The target is a protein from Bacteroidota that contains a C-terminal domain of the GreA/GreB transcription elongation factor family. The binding site spans a helical region and a neighboring patch of strands and loops, with both charged and hydrophobic side chains.

Target sequence: MIDKTAYIDSIIQKLKLQLAELEAELNSIDEEIGNETKSSAGDKFETSREMMSQVRARVGERIEAIAMQLRNINQVEKQLNVVQHGALVKSNRGFFFFGLAIEKHHFEGNPVFNLSIHSPIGQAFANKTKGDEIDFRGNMYQLIDIA

The starting design is a helical minibinder of 85 residues: GEDSLISELKFYRRKLKEILQEFGDYLDDDEIEEIRKAIRKIEKVLSDDDSDDPEEQLEVIRDVQEIYREIAERLFDIEFDEDRQ

Predicted starting complex, target first:
């Protein structure tokens, strides 16, 4: 079983890097808006500013989503023995973390699938314990360990 | 400007391709089809980059972000502000 605390720390570091990248993108957008203001041509500048403002808002949405993920991941239970939100699961078909994050994350040479407990596979795993077997879309999963 | 629009399109193309490649076994068929259509929309406007249409690029960004948000909320427990809904 991989160390859950160390795994969560690695996710936090990855989320912080993603946040820094988005903040840099936001700064770049703000610089573009500033440059457009200095070279304004009336209606054409106003239209470009409106488009850049919409892009800025969408990048900001992603920043807030990352910030919320960081807040939620810090409150995950350190040790669980039942599959629920926050559980780290070792199976015969890979590792699953039902805490938070969009993408597959590699930790110490192990791919870990970060998925919602509310996702279809999360619901198939929900409330299972060590030693249980699950059939999900024709694939058999054996739960080896839960943290 | 146009650099930010292209950057956003490339971001969504990357994220949607990653979701399809890495998590396809966990998506239903309708989600897979929506993601593939979104990727095709992005690739079309990026290939037309030499004759840019910023309004079309922004419209595609809005469309694909909505798809991404639905997938992220359902599959990955990513919460978006409900006040925006």
């Amino acid at each position: 079983m991989i160390d859950k605390t160390a795994y969560i720390d690695s996710i936090i570091q990855k989320l912080k890097l993603q946040l820094a990248e988005l903040e840099a993108e936001l700064n770049s957008i703000d610089e573009e808006i500033g440059n457009e203001t200095k070279s304004s041509a009336g209606d054409k500048f106003e239209t470009s500013r409106e488009m850049m403002s919409q892009v800025r808002a969408r990048v900001g949405e992603r920043i807030e989503a990352i910030a919320m993920q960081l807040r939620n991941i810090n409150q995950v239970e350190k040790q669980l023995n039942v599959v629920q939100h926050g559980a780290l699961v070792k199976s015969n078909r890979g590792f699953f973390f039902f805490g938070l994050a969009i993408e597959k994350h590699h930790f110490e040479g192990n791919p870990v699938f970060n998925l919602s407990i509310h996702s279809p596979i999360g619901q198939a795993f929900a409330n299972k314990t060590k030693g249980d077997e699950i059939d999900f879309r024709g694939n058999m999963y054996q739960l080896i360990d839960i943290a | 400007g146009e650099d930010s629009l292209i950057s956003e399109l490339k971001f969504y193309r990357r994220k949607l391709k990653e979701i399809l490649q890495e998590f396809g076994d966990y998506l239903d068929d309708d989600e897979i089809e929506e993601i593939r259509k979104a990727i095709r929309k992005i690739e079309k406007v990026l290939s037309d980059d030499d004759s840019d249409d910023p309004e079309e690029q922004l419209e595609v960004i809005r469309d694909v972000q909505e798809i991404y948000r639905e997938i992220a909320e359902r599959l990955f427990d990513i919460e978006f502000d409900e006040d925006r809904q």

Every structure and binding outcome here comes from prediction, not experiment. Each round makes substitutions in the binder and is compared with the best design so far, initially this one.

Round 1 tries D28Q+E79F in the binder's loops, where D28 grazes the target's R137 and E79 rests against its M68. Computed binding falls sharply, and the pair is dropped. No reliable pose emerges to show whether the lost charges or the added ring matter more.

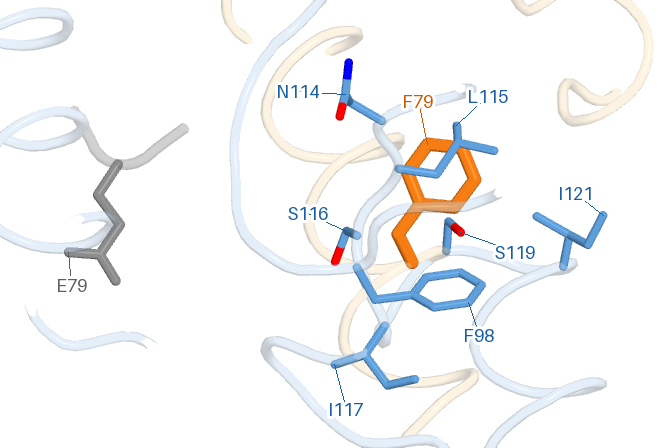
E79F, laid onto the earlier pose near target L115, S116 and I117, with the old side chain gray, the new one orange and target residues blue. Here and below, any dashes link polar atoms that lie close in one sampled model; the discussion ignores those that don't recur across predictions.

Round 2 makes F23E+R84M. In the binder's first helix, F23 lies against target I102, E103, K104, F113 and L115, while R84 has no lasting partner. The pair is predicted to be strongly deleterious, and the binder's placement becomes uncertain. A plausible cause is putting a carboxylate on a partly hydrophobic patch beside the acidic E103.

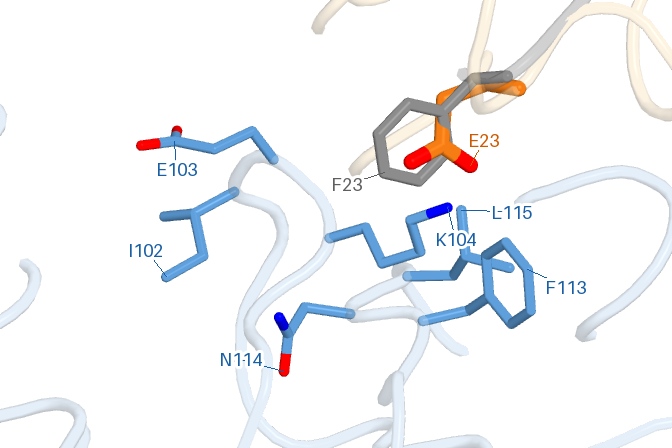
F23E with target I102, E103, K104, F113 and L115.

Round 3 tests L75F in the third helix, where the backbone of L75 hydrogen bonds to that of target S116. This is computed to be highly unfavorable. Without a dependable pose, the contacts cannot say why.

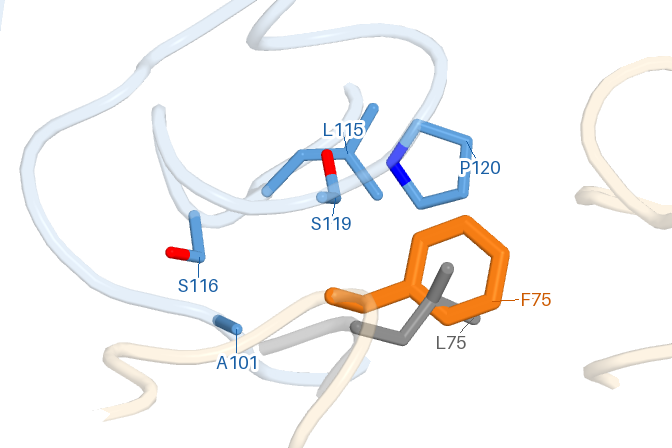
L75F with target L115, S116, S119 and P120.

Round 4 is E22D, shortening a first-helix residue that forms a salt bridge with target K104. Computed binding goes up, and the substitution is kept. D22 retains the bridge and also nestles against the lysine, so the shorter acid may make a snugger fit.

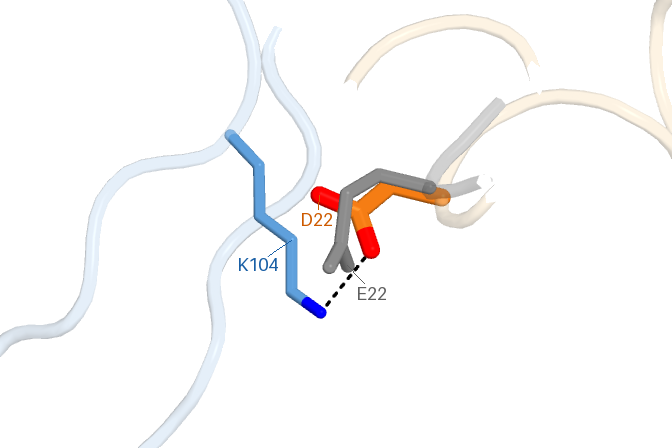
E22D with target K104.

Round 5 replaces two aromatics with Y26V+F76S. Y26 touches target L115 and I121 and bonds to R137 through a backbone hydrogen bond, while F76 meets A101, E103 and L115. The result is predicted to be neutral and is not adopted. V26 contacts I121 and F136, and S76 hydrogen bonds to the backbone of I102, which may offset the missing rings.

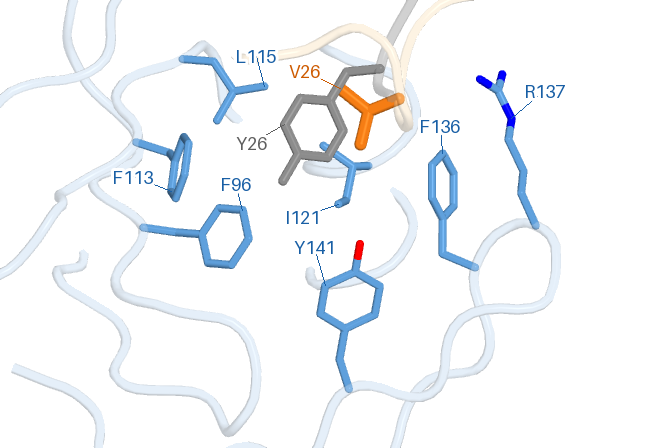
Y26V with target F96, F113, L115, I121, F136 and R137.

Round 6 combines F23N+D28E, changing the ring that covers target F113 and L115 and the acid now paired with R137. Computed binding goes down. E28 keeps the salt bridge, but N23 only brushes L115, pointing to lost hydrophobic packing as the likelier cost.

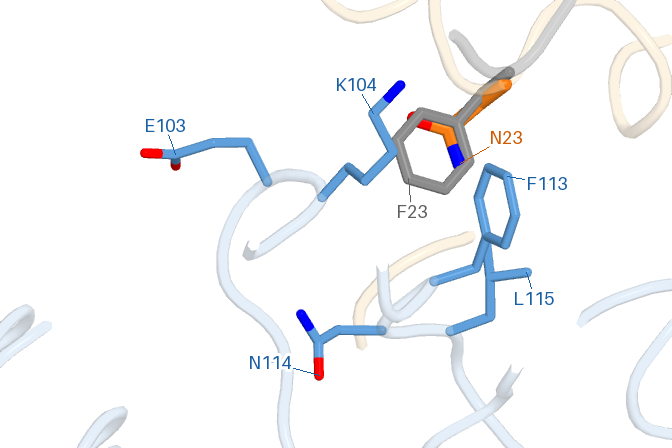
F23N with target E103, K104, F113 and L115.

Round 7 brings L5F+E8Q+R69D. Binder L5 and E8 both touch target V55, and E8 pairs with R62 while sitting near E25. Binder R69 pairs with target E61, close to R58. The set is predicted to be very deleterious. No trustworthy pose remains, though crowding at V55 or the loss of a salt bridge could contribute.

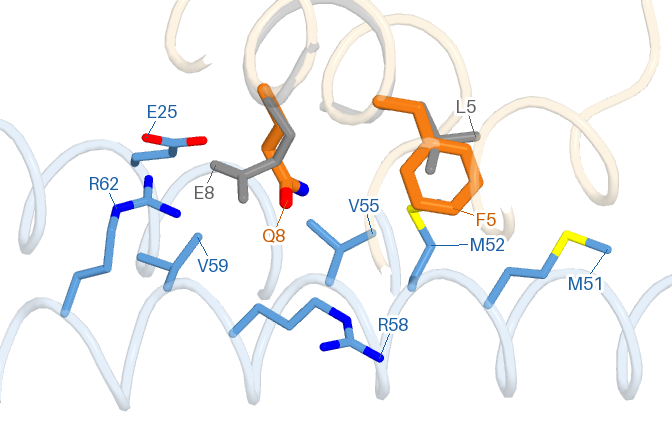
L5F and E8Q, laid onto the earlier pose near target E25, V55, R58 and R62.

Round 8 takes R69D alone, reversing the charge next to target E61 and R58. Computed binding holds about level, so R69 stays. D69 has no steady partner, suggesting that the old attraction and repulsion roughly cancelled. Suspicion for the previous round shifts toward L5F and E8Q.

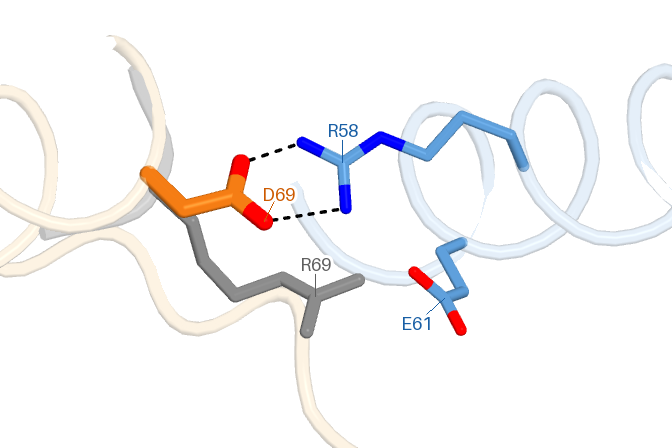
R69D with target R58 and E61.

Round 9 introduces S4I+D25E+L75Y. Binder S4 hydrogen bonds to target E32, D25 has a backbone hydrogen bond with R137, and L75 has its backbone link to S116. Computed binding rises steeply, and all three are carried forward. I4 settles on the hydrophobic I29 and V55, while E25 only skims the area around R137. Y75 keeps the S116 bond and adds packing against L115, S119 and P120.

The added packing probably helps, but no single substitution can take the credit. Since phenylalanine fared badly at 75, a ring alone seems insufficient. The tyrosine hydroxyl may suit this partly polar spot, or the accompanying changes may matter.

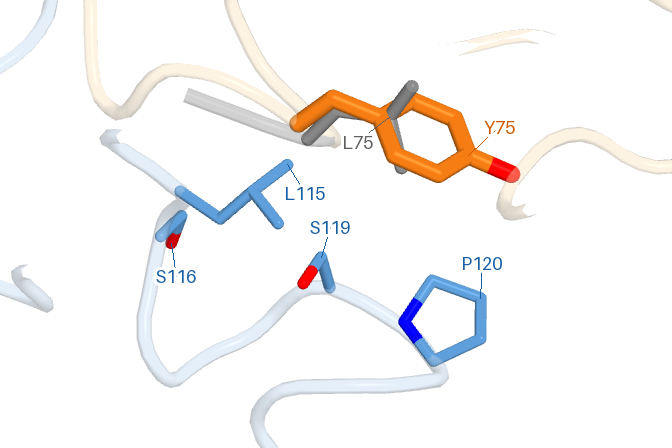
L75Y with target L115, S116, S119 and P120.

Round 10 pairs S7R+F23L. Binder S7 scarcely reaches target E25, and F23 still spans E103, K104, F113 and L115. The pair is computed to be favorable and joins the best design so far. R7 forms salt bridges with target E25 and E32, while L23 touches just L115. The charge pairing may drive the gain, with leucine preserving a hydrophobic contact that glutamate and asparagine would supply poorly.

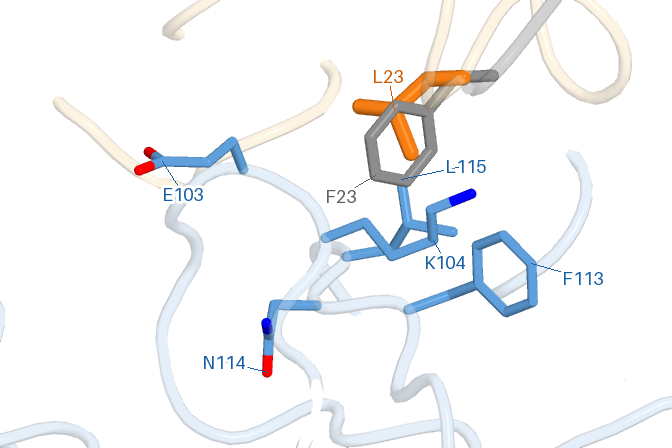
F23L with target E103, K104, F113 and L115.

Round 11 tries E25A+L27P+L58F. Binder E25 lightly touches target F136, R137 and Y141, L27 has a backbone hydrogen bond with R137, and L58 sits on M51. Computed binding drops a long way. A25 loses touch, P27 keeps its bond, and F58 spreads onto Q54 and V55. Elsewhere, binder D28 loses its salt bridge and P54 leaves target F45 and M51, so the proline or the larger ring may be displacing neighbors.

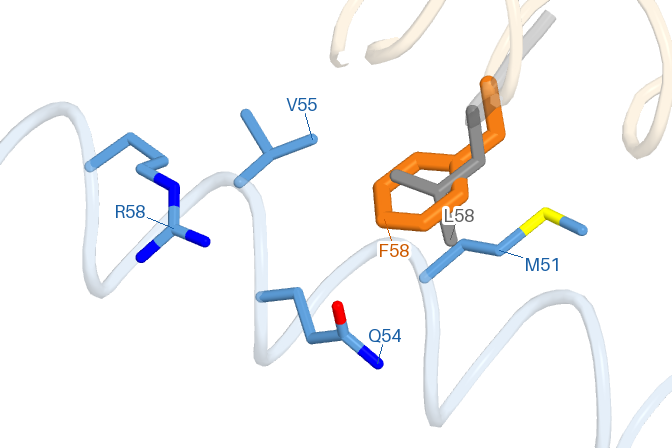
L58F with target M51, Q54, V55 and R58.

Round 12 makes F11W+Q65E. Binder F11 leans on target R62, and Q65 hydrogen bonds to R58 and E61. The change is predicted to be beneficial, and both substitutions stay. W11 offers the same arginine a broader ring, and E65 gains a salt bridge with R58, despite the nearby E61. Either could account for the improvement.

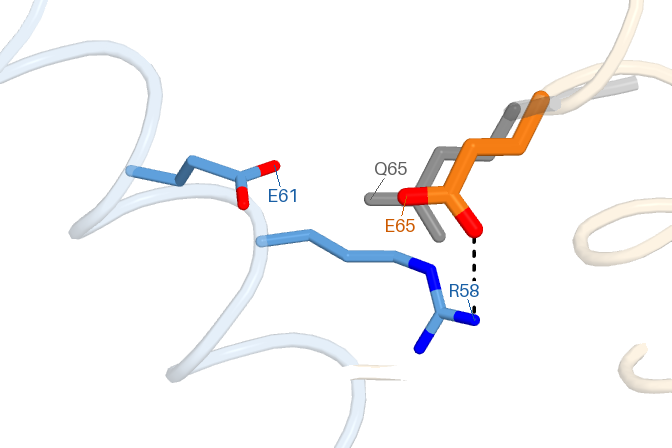
Q65E with target R58 and E61.

Round 13 tests Y26F+Y75L. Binder Y26 now lies on target F96, F113 and I121, and Y75 on L115, S119 and P120. Computed binding declines. F26 keeps its predecessor's contacts and adds L115, whereas L75 gives up S119 and P120, making position 75 the likelier source of the loss.

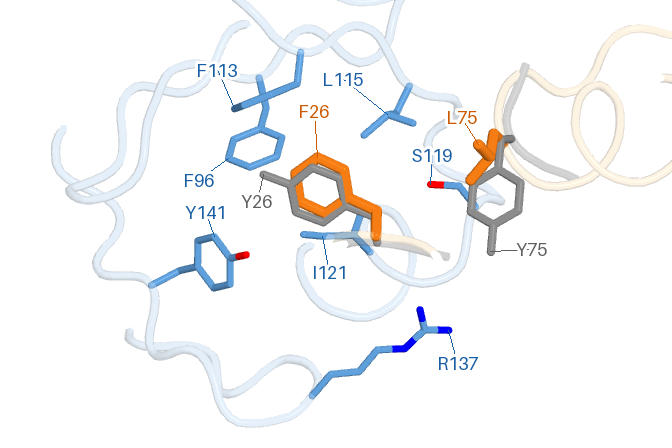
Y26F and Y75L with target F96, F113, L115, S119 and I121.

Round 14 uses Y26F with different partners, in I4V+Y26F+D28E. Binder I4 touches target I29, T47, M52 and V55, Y26 covers the strand patch, and D28 pairs with R137. The set is predicted to be neutral and is left behind. V4 loses T47, F26 again adds L115, and E28 barely reaches R137. This apparent tolerance of F26 supports blaming Y75L for the previous decline.

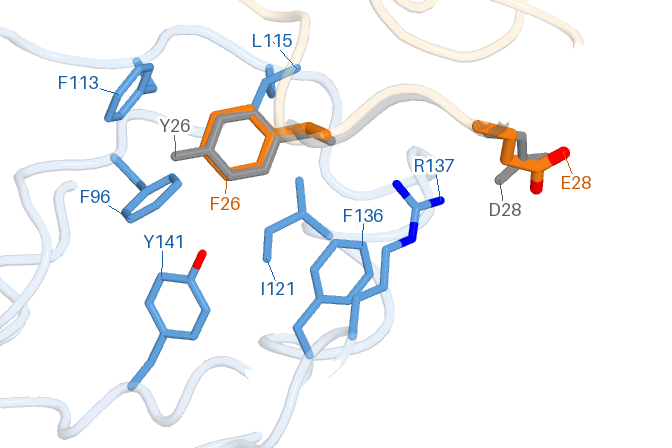
Y26F and D28E with target F96, F113, L115, I121 and R137.

Round 15 applies E8Q+L27I. Binder E8 contacts target V55 and pairs with R62, while L27 has its backbone hydrogen bond with R137. The combination is computed to be unfavorable. I27 retains that bond, though neighboring Y26 loses its own, and Q8 trades the salt bridge for hydrogen bonds to target E25 and R62. Both variants containing E8Q fare poorly, hinting that the charge matters, although it is never changed alone.

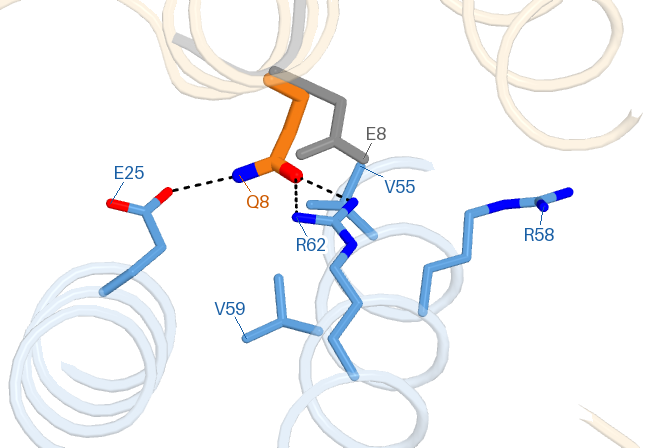
E8Q with target E25, V55 and R62.

Round 16 swaps three binder arginines with R7Y+R62Q+R74M. R7 bridges target E25 and E32, R62 hydrogen bonds to Q54 near R58, and R74 rests on P120. Computed binding goes far down. Q62 and M74 preserve the Q54 and P120 contacts, but Y7 merely lies against E25, so the missing salt bridges are the leading explanation.

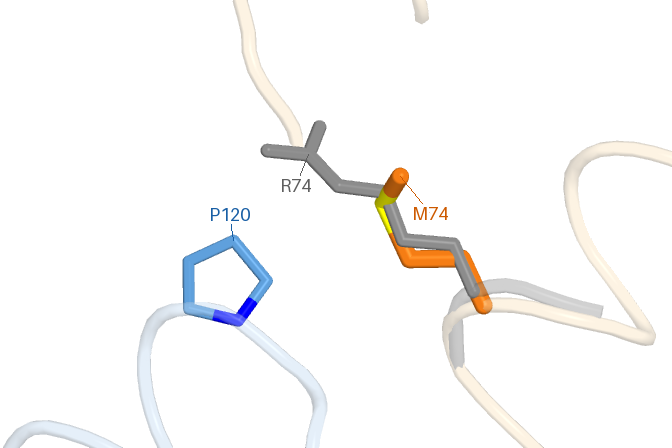
R74M with target P120.

The best design overall comes from round 12 and carries S4I+S7R+F11W+E22D+F23L+D25E+Q65E+L75Y. Its interface is modelled with confidence, and its predicted binding is far better than that of the start.

Final sequence: GEDILIRELKWYRRKLKEILQDLGEYLDDDEIEEIRKAIRKIEKVLSDDDSDDPEEQLEVIRDVEEIYREIAERYFDIEFDEDRQ

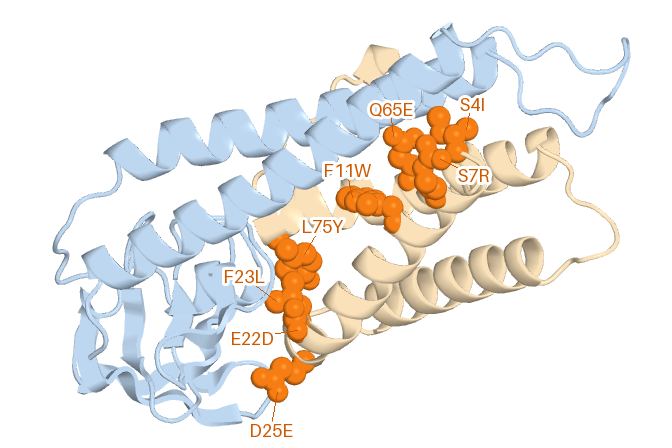
The final complex, with the target pale blue, the binder pale orange and side chains that differ from the start as orange spheres.

Along the target's helices, the predictions favor a hydrophobic side chain at binder position 4 against I29 and V55, arginine at 7 between E25 and E32, an acid at 8 and an aromatic at 11 for R62, and glutamate at 65 for R58. Over the strands and loops, they favor aspartate at 22 beside K104, a hydrophobic residue at 23 on L115, and tyrosine at 75, reaching S119 and P120 while its backbone bonds to S116. Positions 26 and 69 appear more forgiving.

The predictions argue against polar residues at 23, removing the charges at 7 and 8, and phenylalanine at 75. Extra bulk at 5, 58 or 79 and proline at 27 also look risky. Only the preferences for D22 and against F75 rest on single substitutions, and the others are inferred from combinations.